Scientist: The starting design is an antibody Fv against a DUF4224 domain-containing protein from Burkholderiaceae.

The target is: MDSRLLSDDDLVQITGKKRCSIQVAWFKKQFGIDVVTRANGHIIMTWATFEALLAQKAGLRPDGSPPSRPPIYPIRKAR

The Fv is: VH: QVQLVQSGAEVKKPGSSVKVSCKASGGSPLTYLVHWVRQAPGQGLEWIGRIFPVLGNTNYNQKFKGRATITADKSTSTAYMELSSLRSEDTAVYYCARQELSIFDPFQYWGQGTLVTVSS VL: QIQLTQSPSSLSASVGDRVTITCSASSSVKNIYWYQQKPGKAPKAWIYYDSNLASGVPSRFSGSGSGTDYTLTISSLQPEDFATYYCQQFSSGTYTFGGGTKVEIK

Predicted complex (target, then binder):
């Protein structure tokens, strides 16, 4: 949807954690990723990136619609 | 247009548990929270906790930690709140409310409420 | 945990009156939300992000404030404005409601 960054308050609302380092660990636990951070440790992430992470975890497109096509990887598994 | 429909009224004895359901139709499938809020007769609103259904993570009002359990089933668009070790003070209308996560939106949609009466 | 104190707890006013309800936080908050609740009904989102009116809310309602002190104002009270109004804040992963202000038309 947009290139706007998640604010500090957005991150607290999403993760339930106030401290940056705990938020970073939370993203690692939830999504298996190492998030990009500023020098002061604050997370840099757009709403678009976060929604894509949610959609991937839910098996849906960012707008909530089903995938229009099967994932690329099925070719390898189907053989 | 989001609609939240809650399970029916319950009468419970002290020491038992209650589980209230909240089924949604419509709304964003991804970026939303489901909250539980109660209101004792003649009293104000009290936040119990919330769940992020896509991820399953929860936060609780400290007053209810250990007694309240909030869960969700994304496939049926249904959230649940279970309150254990019921006391007469837990007699209240229990509401579910949905918050769309986009720049600090309010609790935009509310269920009709579920009266839970705890009496001996 | 931030406490929200609403005042007055109740008030009686005539149709056409200007009504002001206050919400005071125990420490600075970033945003206040307001909800309207009529007897027997679920609350409705009324004002969000301090001053933005929810869909369908009449323009006679306004919100203002910052820091610890916030207000909801009804410029010309109407009979349908009879309700209880609650303020709400979010901080550190938790939500808190004020005790409510009951507005009676008289």
């Amino acid at each position: 949807m947009d290139s706007r960054l998640l604010s500090d308050d957005d991150l607290v609302q999403i993760t339930g954690k106030k401290r940056c380092s705990i938020q970073v660990a939370w993203f690692k636990k939830q999504f298996g990723i190492d998030v990009v951070t500023r020098a002061n440790g604050h997370i840099i992430m757009t709403w678009a990136t976060f929604e894509a992470l949610l959609a991937q975890k839910a098996g849906l497109r960012p707008d909530g619609s089903p995938p229009s096509r099967p994932p690329i990887y099925p070719i390898r598994k189907a053989r | 247009q989001v609609q939240l429909v809650q399970s029916g009224a319950e009468v419970k004895k002290p020491g038992s548990s209650v589980k209230v359901s909240c089924k949604a139709s419509g709304g964003s499938p991804l970026t939303y929270l489901v909250h539980w809020v109660r209101q004792a007769p003649g009293q104000g609103l009290e936040w119990i906790g919330r769940i992020f259904p896509v991820l399953g993570n929860t936060n609780y009002n400290q007053k209810f930690k250990g007694r309240a359990t909030i869960t969700a089933d994304k496939s049926t668009s249904t959230a649940y709140m279970e309150l254990s070790s019921l006391r007469s003070e837990d007699t209240a209308v229990y509401y579910c409310a949905r918050q769309e996560l986009s720049i600090f939106d309010p609790f935009q949609y509310w269920g009709q409420g579920t009266l839970v009466t705890v009496s001996s | 945990q931030i406490q929200l104190t609403q005042s007055p707890s109740s008030l009686s006013a005539s149709v056409g009156d200007r009504v002001t309800i206050t919400c005071s936080a125990s420490s600075s908050v970033k945003n206040i939300y307001w909800y309207q609740q009529k007897p027997g009904k679920a609350p409705k989102a009324w004002i969000y992000y301090d001053s933005n009116l929810a869909s369908g809310v009449p323009s006679r309602f306004s919100g203002s404030g910052s820091g610890t002190d916030y207000t909801l104002t009804i410029s010309s009270l109407q009979p349908e404005d009879f309700a209880t109004y609650y303020c709400q804040q979010f901080s550190s992963g938790t939500y808190t409601f004020g005790g409510g202000t009951k507005v009676e038309i008289k």

How does it sit?

Colleague: Every structure and binding effect here is computed by a predictive model, not measured. With each chain numbered sequentially, the second heavy loop lays heavy Phe52, Val54 and Leu55 against a hydrophobic patch around target Leu54. Heavy Arg50 and Asn57 hydrogen-bond to the backbone of target Gln13 and Ile14, respectively. Light Tyr95 also bonds to target Gln13, and light Lys30 forms a salt bridge with target Asp9.

Scientist: With that as the parent, what about isoleucine in place of heavy Phe52 and aspartate in place of heavy Asn57?

Colleague: The phenylalanine rests on target Phe50 and Leu54, while the asparagine bonds to target Ile14. Together the substitutions give a large predicted loss. The variant cannot be placed reliably, and either change could be responsible.

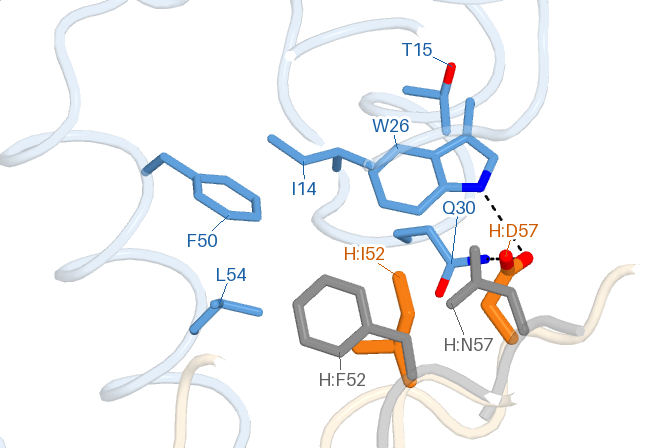
Isoleucine at heavy 52 and aspartate at heavy 57 near target Ile14, Phe50 and Leu54, with old side chains gray, new ones orange and target residues blue. Throughout, dashed lines are the polar contacts of just the one model drawn; some don't hold up in repeat predictions, and the text doesn't count them.

Scientist: And methionine in place of heavy Asn57?

Colleague: This replaces the amide that bonds to the backbone of target Ile14, and is predicted to destabilize the complex greatly. No dependable binding geometry emerges. Methionine is longer and nonpolar, so it probably cannot stand in for that hydrogen bond.

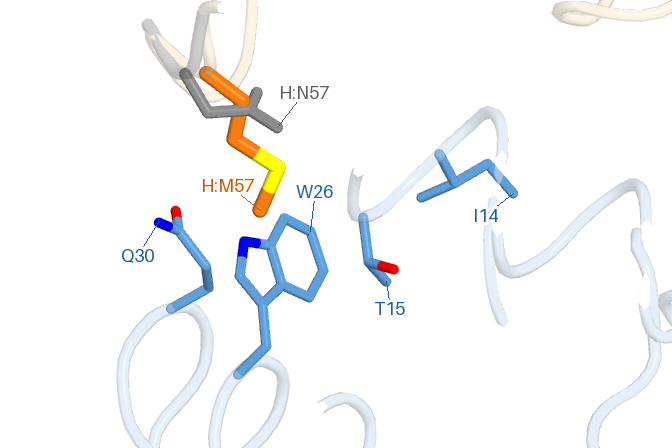
Methionine at heavy 57, overlaid on the parent's pose, near target Ile14, Thr15, Trp26 and Gln30.

Scientist: What does serine in place of heavy Leu55 do?

Colleague: The leucine nestles among target Trp26, Phe31, Leu54 and Lys57. The variant is expected to be a much weaker binder. Its contacts are uncertain, but a small hydroxyl side chain would likely leave this mostly hydrophobic hollow unfilled.

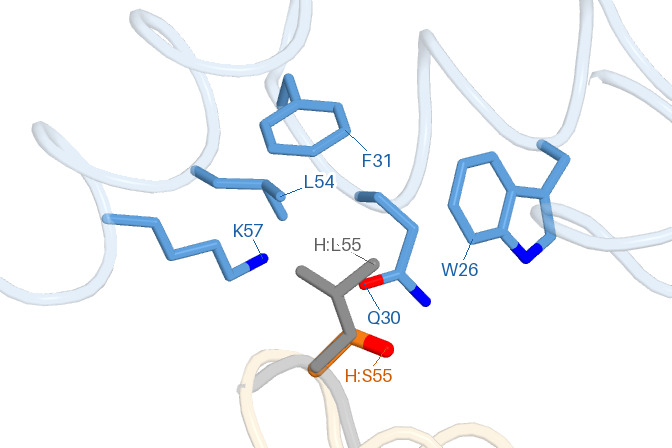
Serine at heavy 55, overlaid on the parent's pose, with target Trp26, Phe31, Leu54 and Lys57.

Scientist: How about phenylalanine in place of heavy Leu101?

Colleague: That leucine, in the third heavy loop, leans on target Gln13. The result is a predicted loss, with no trustworthy placement of the Fv. A rigid ring may fit poorly where the smaller, branched side chain sits.

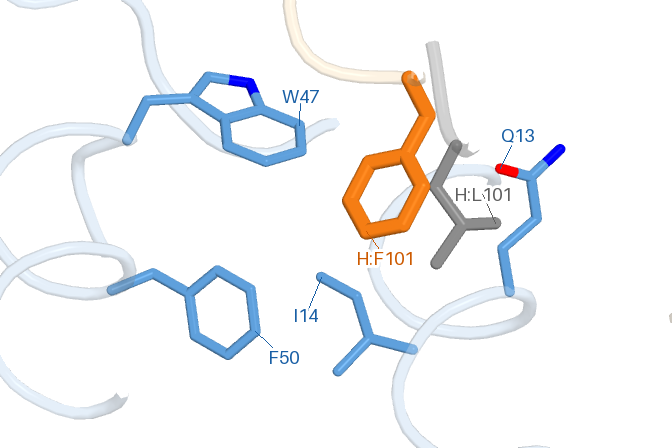
Phenylalanine at heavy 101 with target Gln13, Ile14, Trp47 and Phe50.

Scientist: Suppose there is histidine in place of heavy Asn59 and leucine in place of heavy Gln99?

Colleague: The asparagine only grazes target Gly16, and the glutamine just brushes target Gln13. The pair is predicted to destabilize the complex substantially and leaves its arrangement unresolved. Such faint contacts do not explain the result, and the two effects cannot be separated.

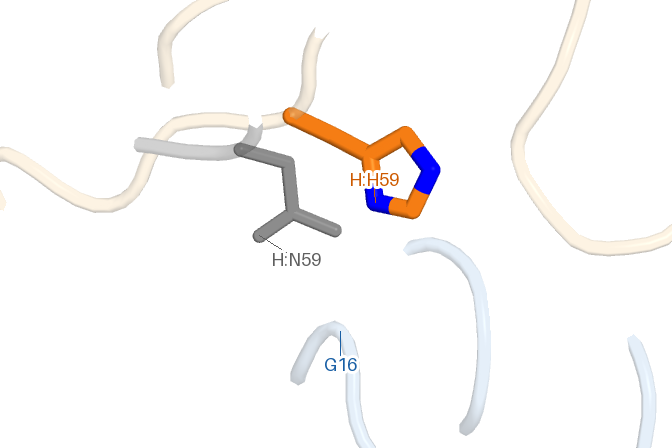
Histidine at heavy 59 with target Gly16.

Scientist: What about tyrosine in place of heavy Gln99, by itself?

Colleague: Here the glutamine at the fringe of target Gln13 becomes an aromatic residue. A weaker binder is expected. There is no firm geometry to inspect, though the base of the third heavy loop may have little room for a ring.

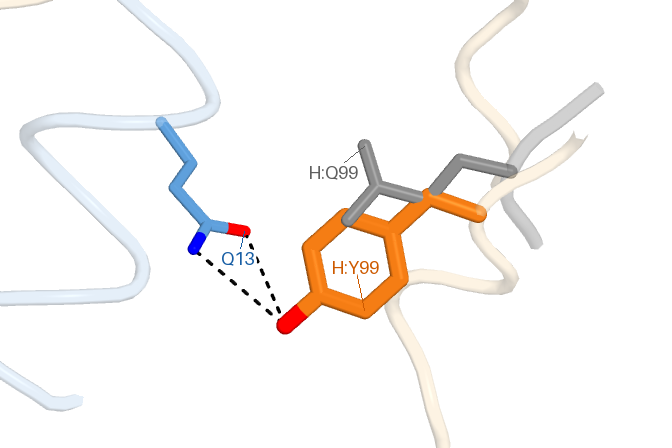
Tyrosine at heavy 99 with target Gln13.

Scientist: And aspartate in place of heavy Asn57, with serine in place of heavy Asp105?

Colleague: The asparagine holds the backbone of target Ile14, whereas heavy Asp105 has no lasting contact with the target. The predicted loss is large, and the binding mode is unclear. Suspicion falls on heavy 57, given the methionine result, but this pair alone cannot settle it.

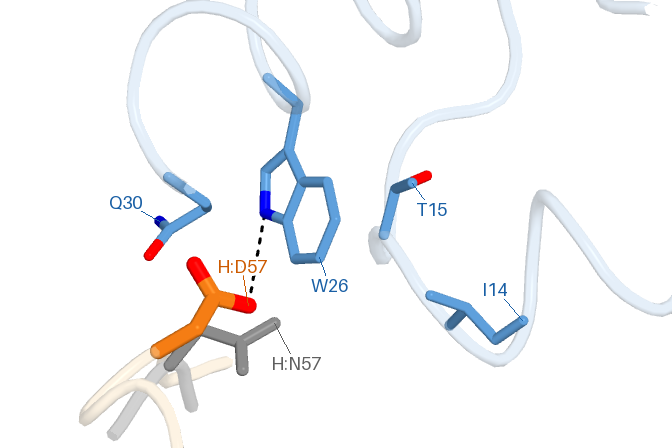
Aspartate at heavy 57 with target Ile14, Thr15, Trp26 and Gln30.

Scientist: What happens with phenylalanine in place of heavy Leu30 and tyrosine in place of heavy Arg50?

Colleague: The leucine, in the first heavy loop, touches target Leu54 and Ala55, and the arginine bonds to the backbone of target Gln13. This variant is predicted to destabilize the complex. Its contacts cannot be assigned reliably. Tyrosine might miss the backbone bond, or phenylalanine might crowd the target helix.

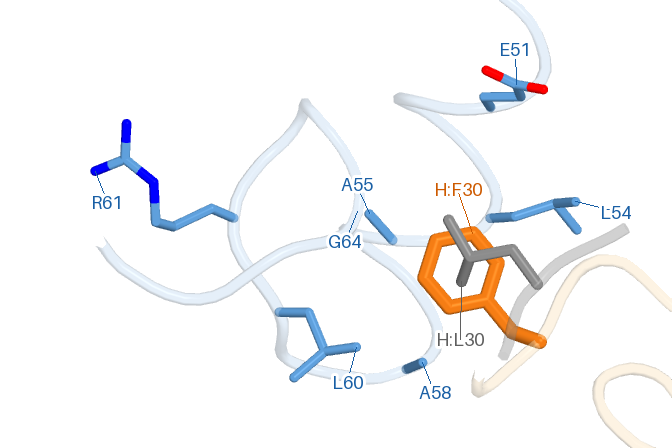
Phenylalanine at heavy 30 with target Glu51, Leu54, Ala55 and Leu60.

Scientist: What does aspartate in place of heavy Asn57 do alone?

Colleague: It changes the group facing target Ile14 from an amide to a similarly sized carboxylate. A much weaker binder is expected, again without a settled orientation. Aspartate adds negative charge and cannot donate a side-chain hydrogen bond, so the site probably needs the neutral amide. This substitution could account for both earlier paired losses that include it, leaving its partners' effects open.

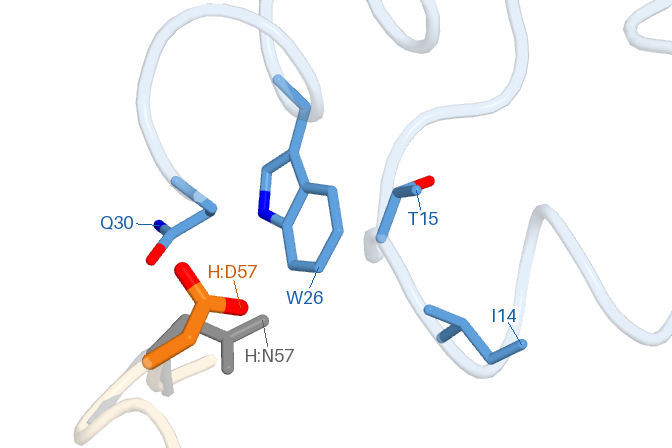
Aspartate as the sole substitution, at heavy 57, with target Ile14, Thr15, Trp26 and Gln30.

Scientist: On the other chain, what about alanine in place of light Tyr95?

Colleague: The tyrosine reaches from the third light loop to hydrogen-bond with target Gln13. Trimming it brings a predicted loss. Where the variant sits is uncertain, but the missing hydroxyl and supporting ring are a plausible cause.

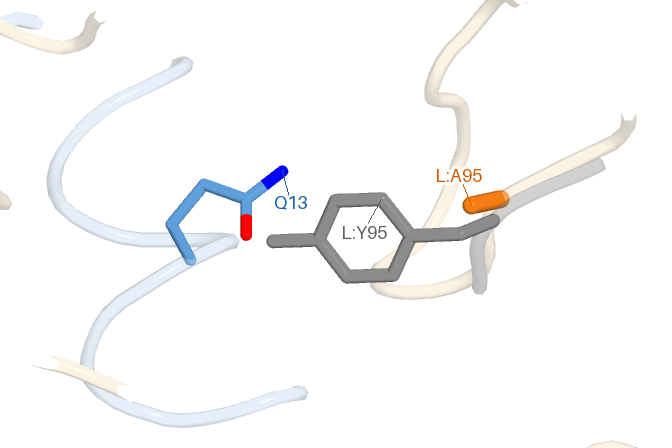
Alanine at light 95 with target Gln13.

Scientist: And serine in place of heavy Asp105 alone?

Colleague: That aspartate sits in the third heavy loop without a persistent target partner. The substitution is predicted to stabilize the complex greatly, and this variant becomes the parent. The serine just skims target Pro71 and Tyr73, but the Fv shifts: heavy Leu101 gains contact with target Phe50, while heavy Leu30 and Val54 leave target Leu54. Removing a negative charge may ease the approach to a surface bearing target Asp9, Asp10 and Glu51, or let the loop settle differently. Either way, it does not offset aspartate at heavy 57 in the earlier pair.

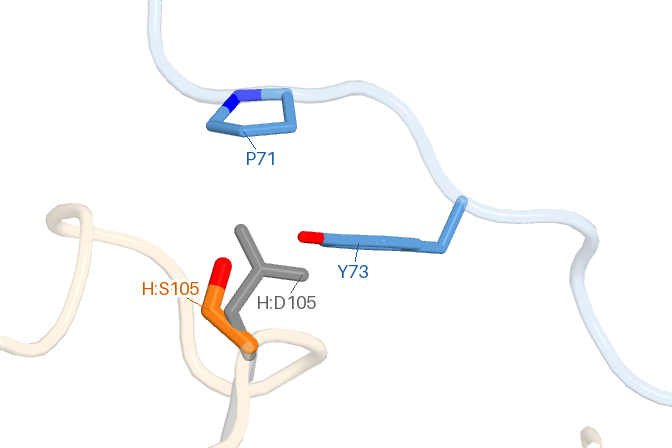
Serine at heavy 105 with target Pro71 and Tyr73, the previous binder overlaid on the new pose.

Scientist: From that parent, what about glycine in place of heavy Ser28 and proline in place of heavy Phe52?

Colleague: The serine lightly meets target Ser68, and the phenylalanine still lies against target Phe50 and Leu54. A large predicted loss follows, with no credible docking. Proline could distort the second heavy loop and glycine could loosen the first, but neither is isolated.

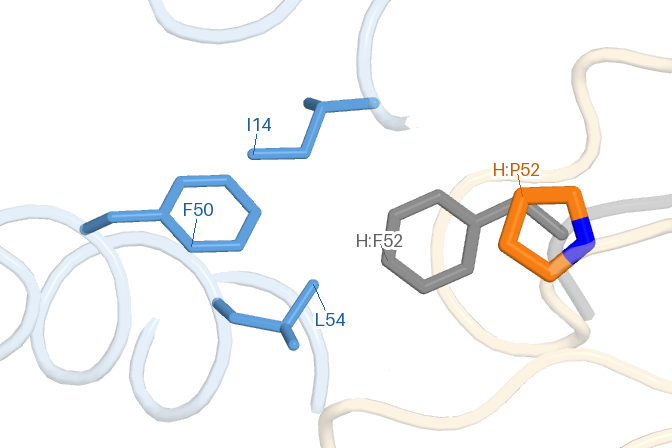
Proline at heavy 52 with target Ile14, Phe50 and Leu54.

Scientist: How does threonine in place of heavy Leu33 fare?

Colleague: In the parent, this leucine presses against target Gln13. The variant is expected to be a far weaker binder. Threonine keeps no consistent target contact, the Fv moves, and a backbone hydrogen bond between heavy Ser102 and target Gln13 disappears. The longer leucine probably helps hold that glutamine where the third heavy loop can engage it.

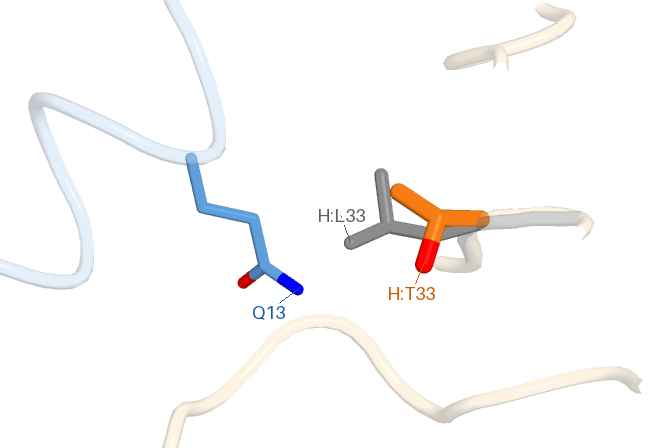
Threonine at heavy 33 with target Gln13, the parent overlaid on the new pose.

Scientist: What about proline in place of heavy Leu30 and serine in place of heavy Asn59?

Colleague: The leucine now contacts target Ala55, Leu60 and Pro67, while the asparagine scarcely reaches target Gly16. These substitutions are predicted to destabilize the complex severely, and its geometry is left in doubt. Lost hydrophobic packing or a constrained loop could be the cause, though heavy 59 may also contribute.

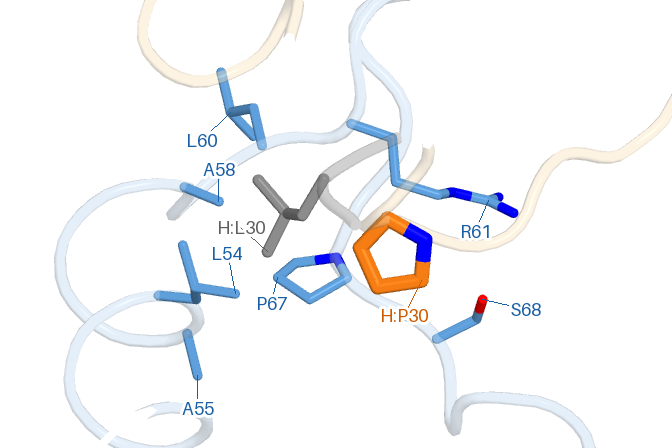
Proline at heavy 30 with target Ala55, Leu60 and Pro67.

Scientist: And isoleucine in place of heavy Phe52, with lysine in place of heavy Phe104?

Colleague: Heavy Phe52 covers target Phe50 and Leu54, and heavy Phe104 now rests on target Ile75. This is a predicted gain, and both substitutions are carried forward. The isoleucine meets target Ile14, while the lysine finds no regular partner. Heavy Ser102 gains packing against target Trp47, heavy Ile103 a backbone hydrogen bond with target Asp10, and light Asn31 a hydrogen bond to target Asp9. In exchange, heavy Leu55 leaves target Lys57, and target Gln13 loses its packing with heavy Leu101 and its bond with heavy Ser102.

The smaller isoleucine may let the loops reseat, and lysine may suit the acidic target residues, but neither can take sole credit. Isoleucine's earlier pairing probably suffers from the aspartate at heavy 57.

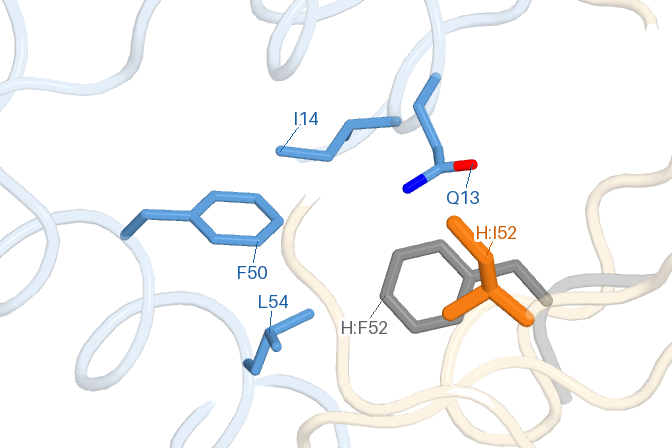
Isoleucine at heavy 52 with target Gln13, Ile14, Phe50 and Leu54.

Scientist: Which design ranks highest overall?

Colleague: This one, carrying heavy Ile52, Lys104 and Ser105. It is expected to be a much stronger binder than the starting design, and its interface is modelled with confidence.

Its sequence is: VH: QVQLVQSGAEVKKPGSSVKVSCKASGGSPLTYLVHWVRQAPGQGLEWIGRIIPVLGNTNYNQKFKGRATITADKSTSTAYMELSSLRSEDTAVYYCARQELSIKSPFQYWGQGTLVTVSS VL: QIQLTQSPSSLSASVGDRVTITCSASSSVKNIYWYQQKPGKAPKAWIYYDSNLASGVPSRFSGSGSGTDYTLTISSLQPEDFATYYCQQFSSGTYTFGGGTKVEIK

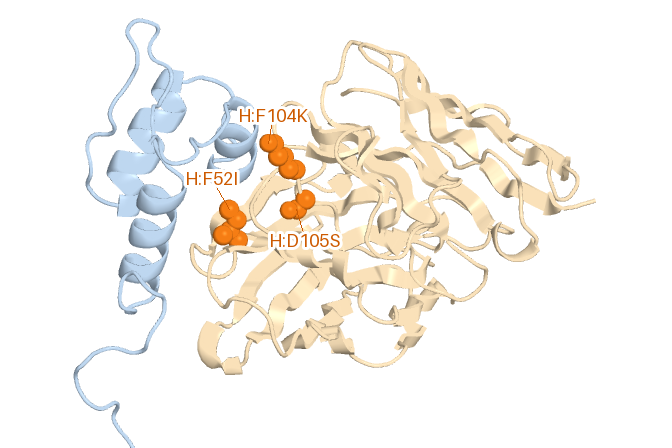
The whole final complex, with the target pale blue, the binder pale orange and the side chains that differ from the start as orange spheres.

Scientist: So what does this target want from a binder?

Colleague: The predictions favor a close fit around target Gln13 and Ile14. Single substitutions support a neutral amide at heavy 57, leucine at heavy 33 and a hydrogen-bonding tyrosine at light 95. Heavy Arg50 and light Phe90 also engage this stretch, although their individual worth is not established.

On the hydrophobic helical surface, they favor aliphatic side chains: heavy Leu55 against target Trp26, Phe31 and Leu54, and heavy Leu101 against target Ile14, Trp47 and Phe50. Heavy Leu30 and Val54 extend that packing, while light Lys30 and Asn31 offer charged and polar partners to target Asp9. Serine is preferred over aspartate at heavy 105, and heavy Ile52 and Lys104 are favored as a pair.

The predictions argue against aspartate or methionine at heavy 57, small polar residues at heavy 33 or 55, aromatic rings at heavy 99 or 101, and alanine at light 95. Proline at heavy 30 or 52 also looks risky, though that evidence comes only from paired substitutions.